Engineer: The target is the bacterial transcription elongation factor GreA: MAEAITREGLAQLKAELEELEGPARRELAKRILAARELGDLSENAEYHAAKEDQAHLETKIARLTERLRSAEVVEPDATAGVVTFGATVDVLDVESGRTTTYTIVGPTEADLKTGKLSAESPVAQAIMGAAPGDEVKVSTPRGDRALRVEKLG

The starting design is an 83-residue minibinder: MEVIVKLDDYTLTLEKDDNYLMLKFSDGEDEIEVEIEGEFDELVFDIGLFQIKYLMKRNFPKLSKKKIKELFDELYKKYDELQ

This is the structural model for those sequences.
């Protein structure tokens, strides 16, 4: 299944994979070689640690490679006048009165610290296609909430 | 406040105060987290719960949907008891 990703997210994914497949692998190879040269007791402890780190690195590479293979870039439609993938949107929580700015991104790009909201999240699904001024209801495991799209921008 | 749920080798942790949210999951070897510093509301908390669940499914292929449900049911139960 193809997974939506922003152009920026794809570039970051590619850059991370390049770092892991090149420099990170080479550094681990150096650690493994150095551990083998240290002698029996020290070599066993450091060698095991380096091999465990290598296994973790290769697992991460496999996961990122699969993300890259399944990724499909979706460009924002700046002319839509409604919430679309890639849009930056101000969302009012009607009950709390708080407005939060989100950028709707692919699920692998989500980052609450920077306001990147997964397109697969209930909040993004509820506001998708809404215009400024529209109110929508989002159902969460802890209850329903009313949201209003305030601004596209 | 802090809620810890353990099931088998899995641990799901919630730390939550007025200006801090951390959700962490571990299978005993690897862990993932979702962390927010600063003010947040219940909507952001719900988004964080969705995000950690997404990461659990994505990064831990041996973790079954049934186990995820059990972990979250217990998390919600313990969280509600502290309210």
């Amino acid at each position: 299944m193809a997974e939506a990703i922003t152009r920026e997210g794809l570039a970051q994914l590619k850059a991370e994979l390049e770092e892991l497949e090149g420099p990170a692998r080479r550094e681990l190879a150096k650690r493994i070689l150095a551990a083998r040269e240290l002698g029996d007791l020290s070599e066993n402890a450091e060698y095991h640690a380096a091999k465990e780190d290598q296994a973790h690195l290769e697992t991460k590479i496999a996961r990122l490679t699969e993300r890259l293979r399944s990724a499909e870039v979706v460009e924002p439609d700046a002319t839509a006048g409604v919430v679309t993938f890639g849009a930056t949107v101000d969302v009012l929580d009607v009950e709390s009165g708080r407005t939060t700015t989100y950028t709707i991104v692919g699920p692998t790009e989500a980052d609450l610290k920077t306001g990147k909201l997964s397109a697969e999240s209930p909040v993004a699904q509820a506001i998708m296609g809404a215009a400024p001024g529209d109110e929508v209801k989002v159902s969460t495991p802890r209850g329903d909430r009313a949201l209003r799209v305030e601004k596209l921008g | 406040m802090e809620v810890i749920v353990k099931l088998d080798d899995y641990t799901l942790t919630l730390e939550k105060d007025d200006n801090y949210l951390m959700l962490k999951f571990s299978d005993g070897e690897d862990e993932i987290e979702v962390e927010i510093e600063g003010e947040f509301d219940e909507l952001v908390f719900d988004i964080g719960l969705f995000q950690i669940k997404y990461l659990m499914k994505r990064n831990f292929p041996k973790l079954s949907k049934k186990k995820i449900k059990e972990l979250f049911d217990e998390l919600y139960k313990k969280y509600d008891e502290l309210q």

Where does it sit?

Analyst: The binder's first helix lays Leu43, Ile47, Phe50 and Tyr54 against a target surface that includes Tyr102, Pro107, Leu112, Pro122 and Val123. Nearby, acidic binder residues pair with the target's Arg98, Lys113 and Arg142. All structures and binding outcomes here are in silico predictions, not measurements.

Engineer: How does p.Phe50Gln + p.Arg58Glu compare with the starting design?

Analyst: It is predicted to underperform, and the model cannot place it reliably. The binder gives up Phe50's contact with the target's Glu120, Ser121 and Pro122, and Arg58's salt bridge to the target's Glu3. Losing the aromatic ring plausibly hurts, but the mutations cannot be separated.

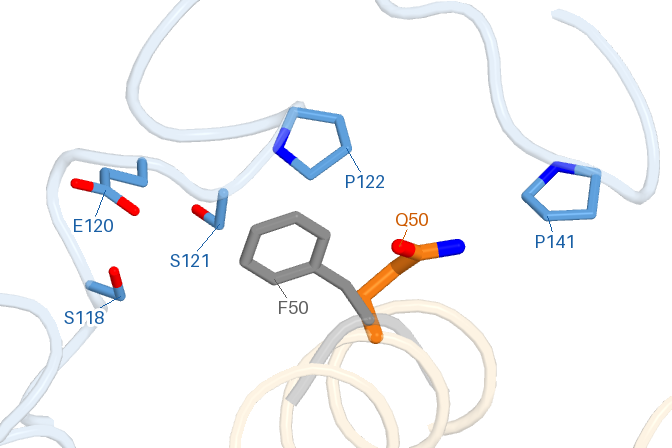
Position 50 in p.Phe50Gln, old side chain gray and new orange, with the target's Glu120, Ser121 and Pro122 in blue. Only one of the repeated predictions is pictured each time, with dashes for its possible hydrogen bonds; only those that persist from model to model count as bonds in the text.

Engineer: Does p.Arg58His + p.Asn59Glu improve on the starting design?

Analyst: Yes, predicted binding improves, making this the best design so far. The binder loses Arg58's salt bridge and Asn59's hydrogen bond to the target's Arg63, and neither replacement holds a steady contact here. Charge may explain the gain: Arg58 sat near the target's Arg67, and the new pair is more negative.

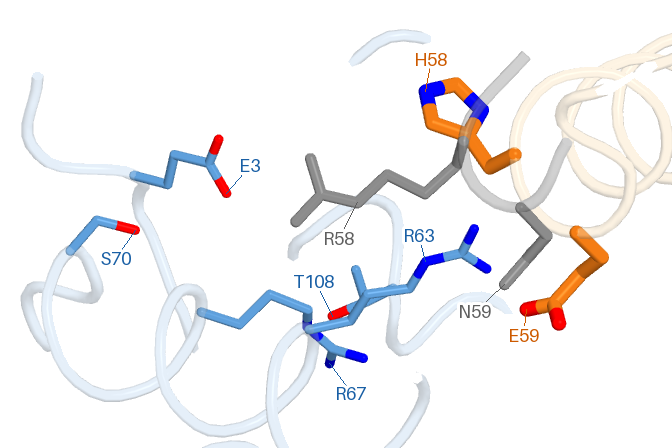
Mutations p.Arg58His + p.Asn59Glu with the target's Glu3, Arg63 and Arg67.

Engineer: If we swap in p.Asp46Phe + p.Leu49Gln, does the binder hold on differently?

Analyst: Not really; the predicted hold is about the same, so neither is kept. Phe46 trades aspartate's hydrogen bond to the target's Thr140 and salt bridge to Arg142 for packing against Pro122, Thr140 and Pro141. Gln49 loses leucine's contact with that arginine. Gains and losses may cancel.

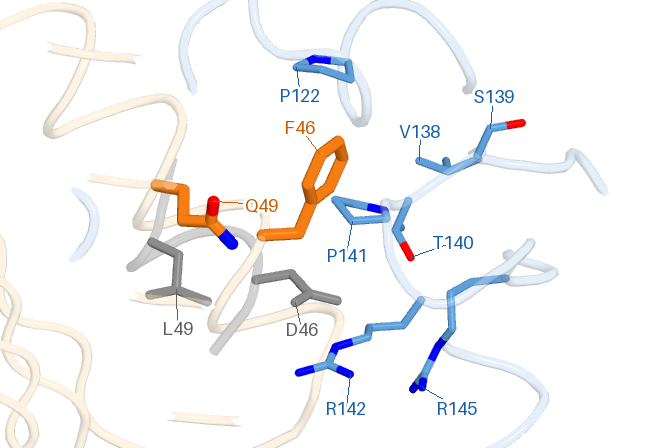
Mutations p.Asp46Phe + p.Leu49Gln with the target's Pro122, Thr140, Pro141 and Arg142.

Engineer: How does p.Tyr54Ile alter recognition?

Analyst: Predicted recognition improves, and the mutation is kept. In the first helix, tyrosine met only the target's Pro107; isoleucine also reaches Ser118, Glu120 and Ser121. The binder's Phe50 shifts toward the target's Thr140 and Pro141. A compact, branched side chain probably lets the helix seat better.

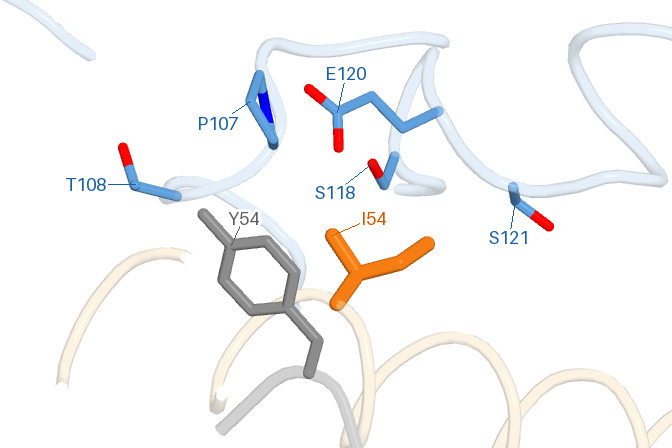
Mutation p.Tyr54Ile with the target's Pro107, Ser118, Glu120 and Ser121.

Engineer: Does p.Val34Ile + p.Leu55Ile confer improved recognition?

Analyst: No, predicted recognition worsens, so both are dropped. Strand residue 34 meets the target's Leu112 either way. In the helix, Leu55 rested against the target's Thr108, whereas Ile55 only grazes Pro107. Leucine's shape may fit better, though either mutation could be responsible.

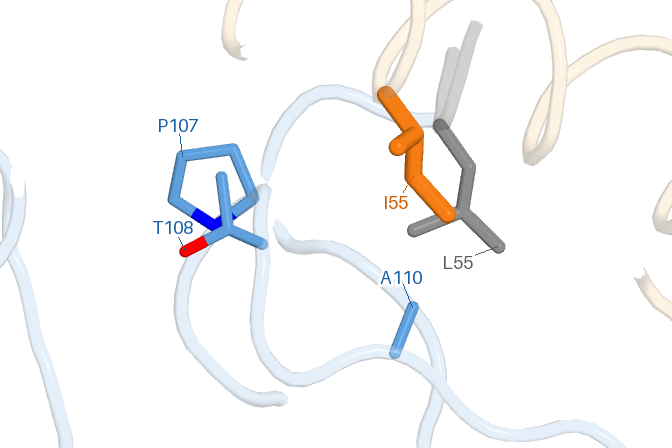
Mutation p.Leu55Ile with the target's Pro107, Thr108 and Ala110.

Engineer: Is binding preserved with p.Asp41Glu + p.Glu42Trp?

Analyst: No, predicted binding falls sharply, with no dependable placement. The binder's loop residue Asp41 hydrogen-bonded to the target's Ser96, and Glu42, starting the helix, paired with the target's Arg142. A longer acid near the target's Asp93, or tryptophan's bulk, might disrupt this junction.

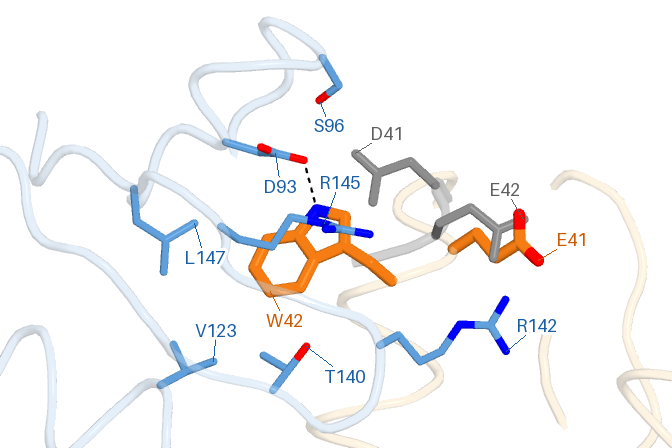
Mutations p.Asp41Glu + p.Glu42Trp with the target's Asp93, Ser96, Arg142 and Arg145.

Engineer: Evaluate p.Glu29Tyr + p.Glu39Asp against the best design so far.

Analyst: It is predicted to do better, and both loop mutations carry forward. Tyr29 lies against the target's His56 without glutamate's hydrogen bond. At binder position 39, a salt bridge to the target's Arg98 gives way to a backbone hydrogen bond. An aromatic ring may suit histidine, but neither mutation earns the credit alone.

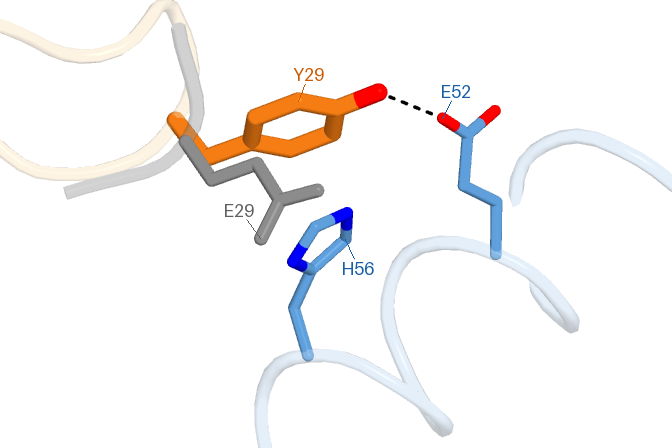
Mutation p.Glu29Tyr with the target's Glu52 and His56.

Engineer: Does p.Ile32Leu + p.Asp46Trp bind better?

Analyst: No, predicted binding is on a par, so the design stays unchanged. Strand residue 32 has no lasting target contact either way. Trp46 covers the target's Thr140, Pro141 and Arg142, while the binder's Asp80 takes over the salt bridge to that arginine. The binder's Phe45, Phe50 and Ile54 lose some packing, perhaps offsetting this.

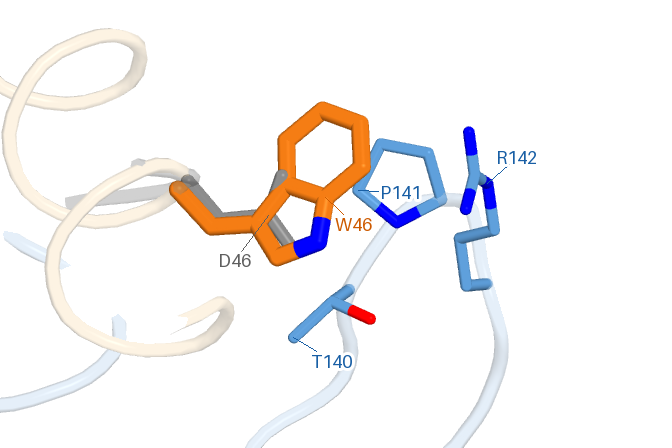
Mutation p.Asp46Trp with the target's Thr140, Pro141 and Arg142.

Engineer: With p.Lys62Glu + p.Leu82Ala, does the hold change?

Analyst: Not appreciably in the prediction, and neither is adopted. These binder positions, in a loop and the second helix, do not consistently touch the target before or after, which probably explains it.

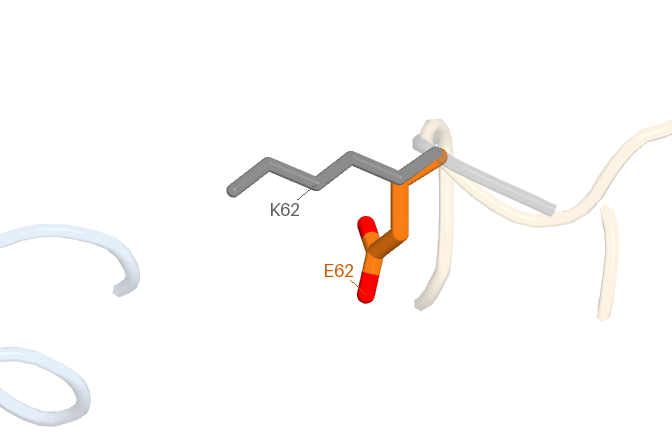
Mutation p.Lys62Glu, with no target residue close enough to draw.

Engineer: How does p.Asp41Asn + p.Glu59Gln alter recognition?

Analyst: Predicted recognition worsens, and the variant is set aside. Asn41 removes a like-charge pairing and hydrogen-bonds to the target's Asp93 and Ser96, which looks favorable. But in the best design so far, Glu59 forms salt bridges with the target's Arg63 and Arg67, which Gln59 merely brushes. That lost charge is the likelier cause.

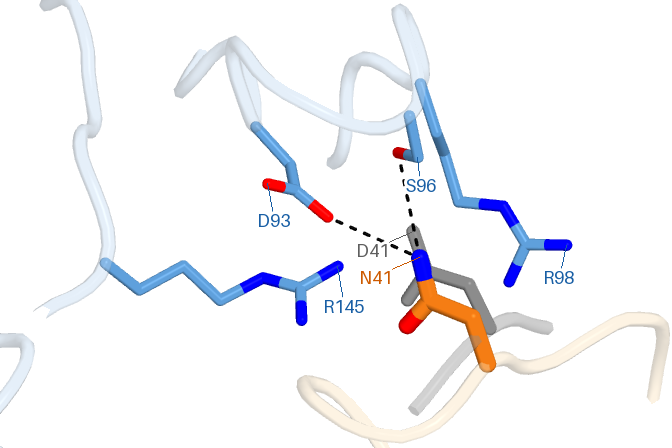
Mutation p.Asp41Asn with the target's Asp93, Ser96 and Arg98.

Engineer: Does p.Asp30Glu + p.Asp46Trp improve recognition?

Analyst: No; predicted recognition is about the same, so neither stays. Loop residue Glu30 reaches the target's Lys60 and Arg63, forming salt bridges that aspartate lacked. Trp46 again swaps a salt bridge for packing around the target's Pro141, while the binder's Phe45 and Phe50 lose contacts. New contacts need not mean a net gain.

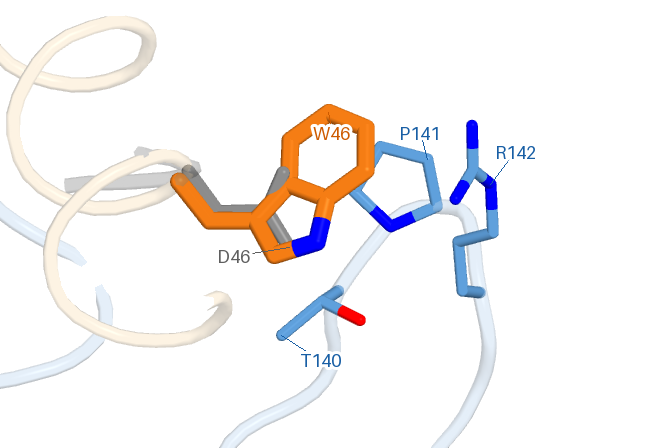
Mutation p.Asp46Trp with the target's Thr140, Pro141 and Arg142.

Engineer: Is binding preserved with p.Glu37Asn + p.Glu42His?

Analyst: Yes, predicted binding is essentially preserved, though the variant is not adopted. Strand residue 37 loses its salt bridge to the target's Lys113, and His42 leans against the target's Arg142 as glutamate does in the best design so far. Neither acid appears essential.

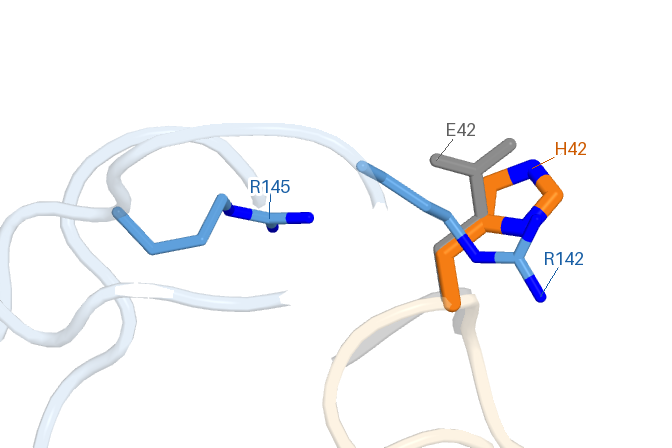
Mutation p.Glu42His with the target's Arg142 and Arg145.

Engineer: Evaluate p.Glu59Met against the best design so far.

Analyst: It is predicted to underperform, so Glu59 stays. Methionine touches the target's Arg67 and Thr108 but cannot form glutamate's salt bridges. The binder's Asp27 and Asp30 pair with the target's Arg63 instead, apparently without compensating. This single mutation supports a need for negative charge at 59.

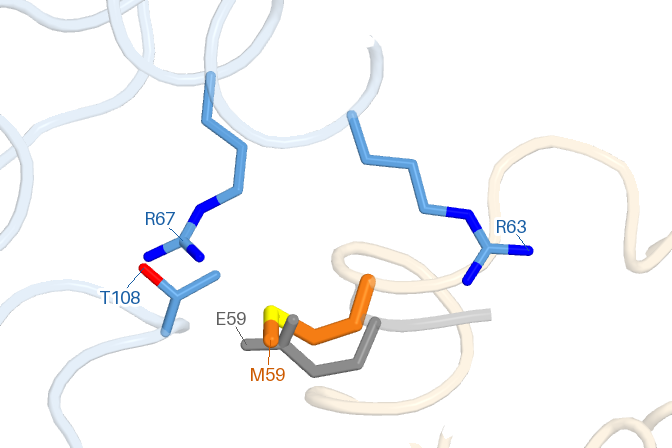
Mutation p.Glu59Met with the target's Arg63, Arg67 and Thr108.

Engineer: Does p.Phe72Ile improve binding?

Analyst: No, predicted binding is comparable, and Phe72 remains. Neither side chain at this second-helix position engages the target steadily, and the contact shifts elsewhere bring no net benefit.

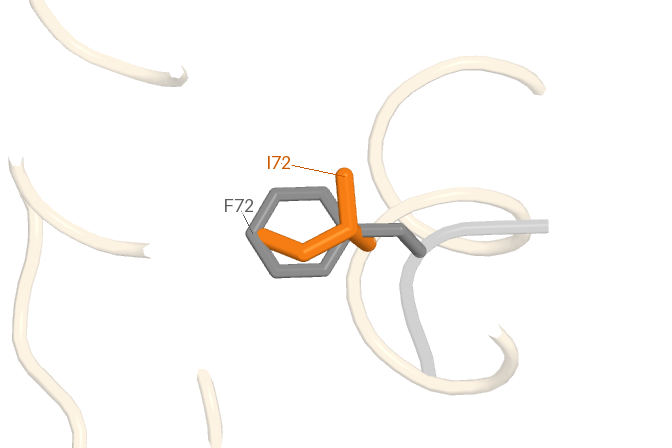
Mutation p.Phe72Ile, with no target residue close enough to draw.

Engineer: If we swap in p.Asp39His + p.Phe45Lys, does the binder hold on differently?

Analyst: Yes, it is predicted to lose much of its hold, and the model finds no convincing arrangement. The binder's Asp39 had a backbone hydrogen bond with the target's Arg98, and Phe45 lay against the target's Arg142. Removing an acid and adding lysine near these arginines is plausibly unfavorable, though each mutation's share is unknown.

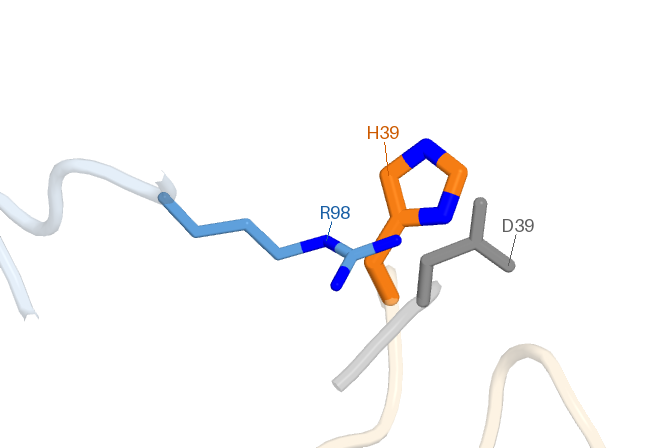
Mutation p.Asp39His with the target's Arg98.

Engineer: How does p.Lys62Glu alone alter recognition?

Analyst: Predicted recognition is essentially unchanged, so Lys62 stays. Neither residue keeps contact with the target, suggesting that charge matters little at this loop position.

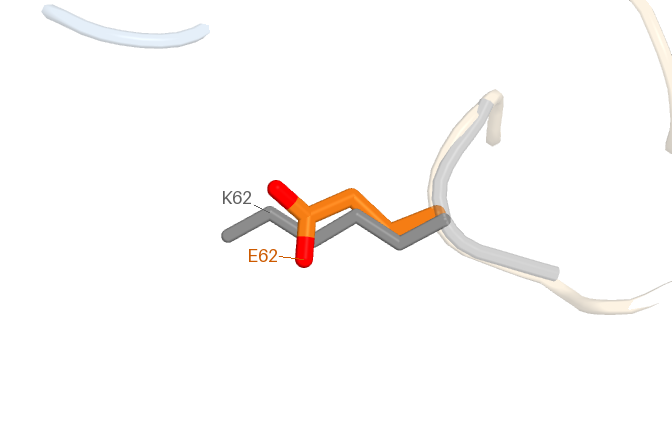
Mutation p.Lys62Glu, with no target residue near enough to show.

Engineer: Does p.Asp39Asn + p.Leu55Val confer improved recognition?

Analyst: No, predicted recognition worsens, and both are dropped. Asn39 loses the backbone hydrogen bond and only skims the target's Arg98. Val55 loses leucine's already light contact with the target's Pro107 and Thr108. Either the missing charge or the shorter side chain could matter.

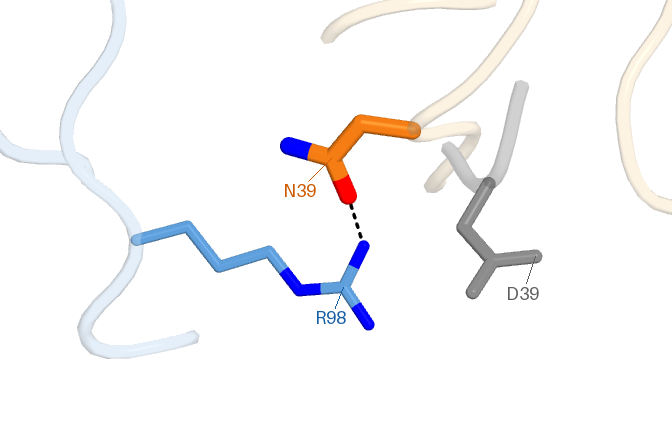
Mutation p.Asp39Asn with the target's Arg98.

Engineer: Which design comes out best overall?

Analyst: The one carrying p.Glu29Tyr + p.Glu39Asp + p.Tyr54Ile + p.Arg58His + p.Asn59Glu, predicted to bind far better than the start, with a confidently modelled interface: MEVIVKLDDYTLTLEKDDNYLMLKFSDGYDEIEVEIEGDFDELVFDIGLFQIKILMKHEFPKLSKKKIKELFDELYKKYDELQ

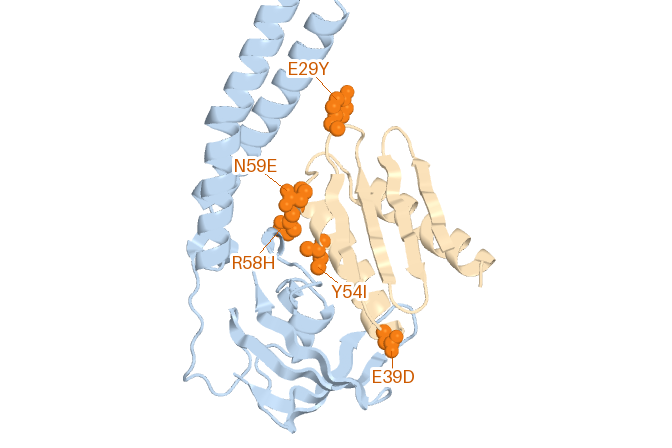
The final complex, target pale blue and binder pale orange, with side chains that differ from the start as orange spheres.

Engineer: What does this target want from a binder?

Analyst: The predictions favor a hydrophobic helix face bordered by acids. The binder's Ile47 meets the target's Tyr102, Leu112 and Val123; Phe50 covers the target's Pro122, Thr140 and Pro141; and compact Ile54 fits against the target's Pro107, Glu120 and Ser121. Further along, the binder's His58 hydrogen-bonds to the target's Glu120, and Glu59 pairs with the target's Arg63 and Arg67. Single mutations support isoleucine at 54 and an acid at 59 most directly.

At the edges, the predictions favor the binder's Tyr29 beside the target's His56 and Asp39 beside the target's Arg98, a pairing of mutations judged only together. Binder position 46 accepts an acid or an aromatic ring, and positions 62, 72 and 82 tolerate the changes tried.

The clearest thing to avoid is a neutral residue at binder position 59. On evidence from paired mutations, the predictions also disfavor replacing the binder's Asp39 or Phe50, putting lysine at 45, enlarging 41 and 42 together, and exchanging Leu55 for isoleucine or valine.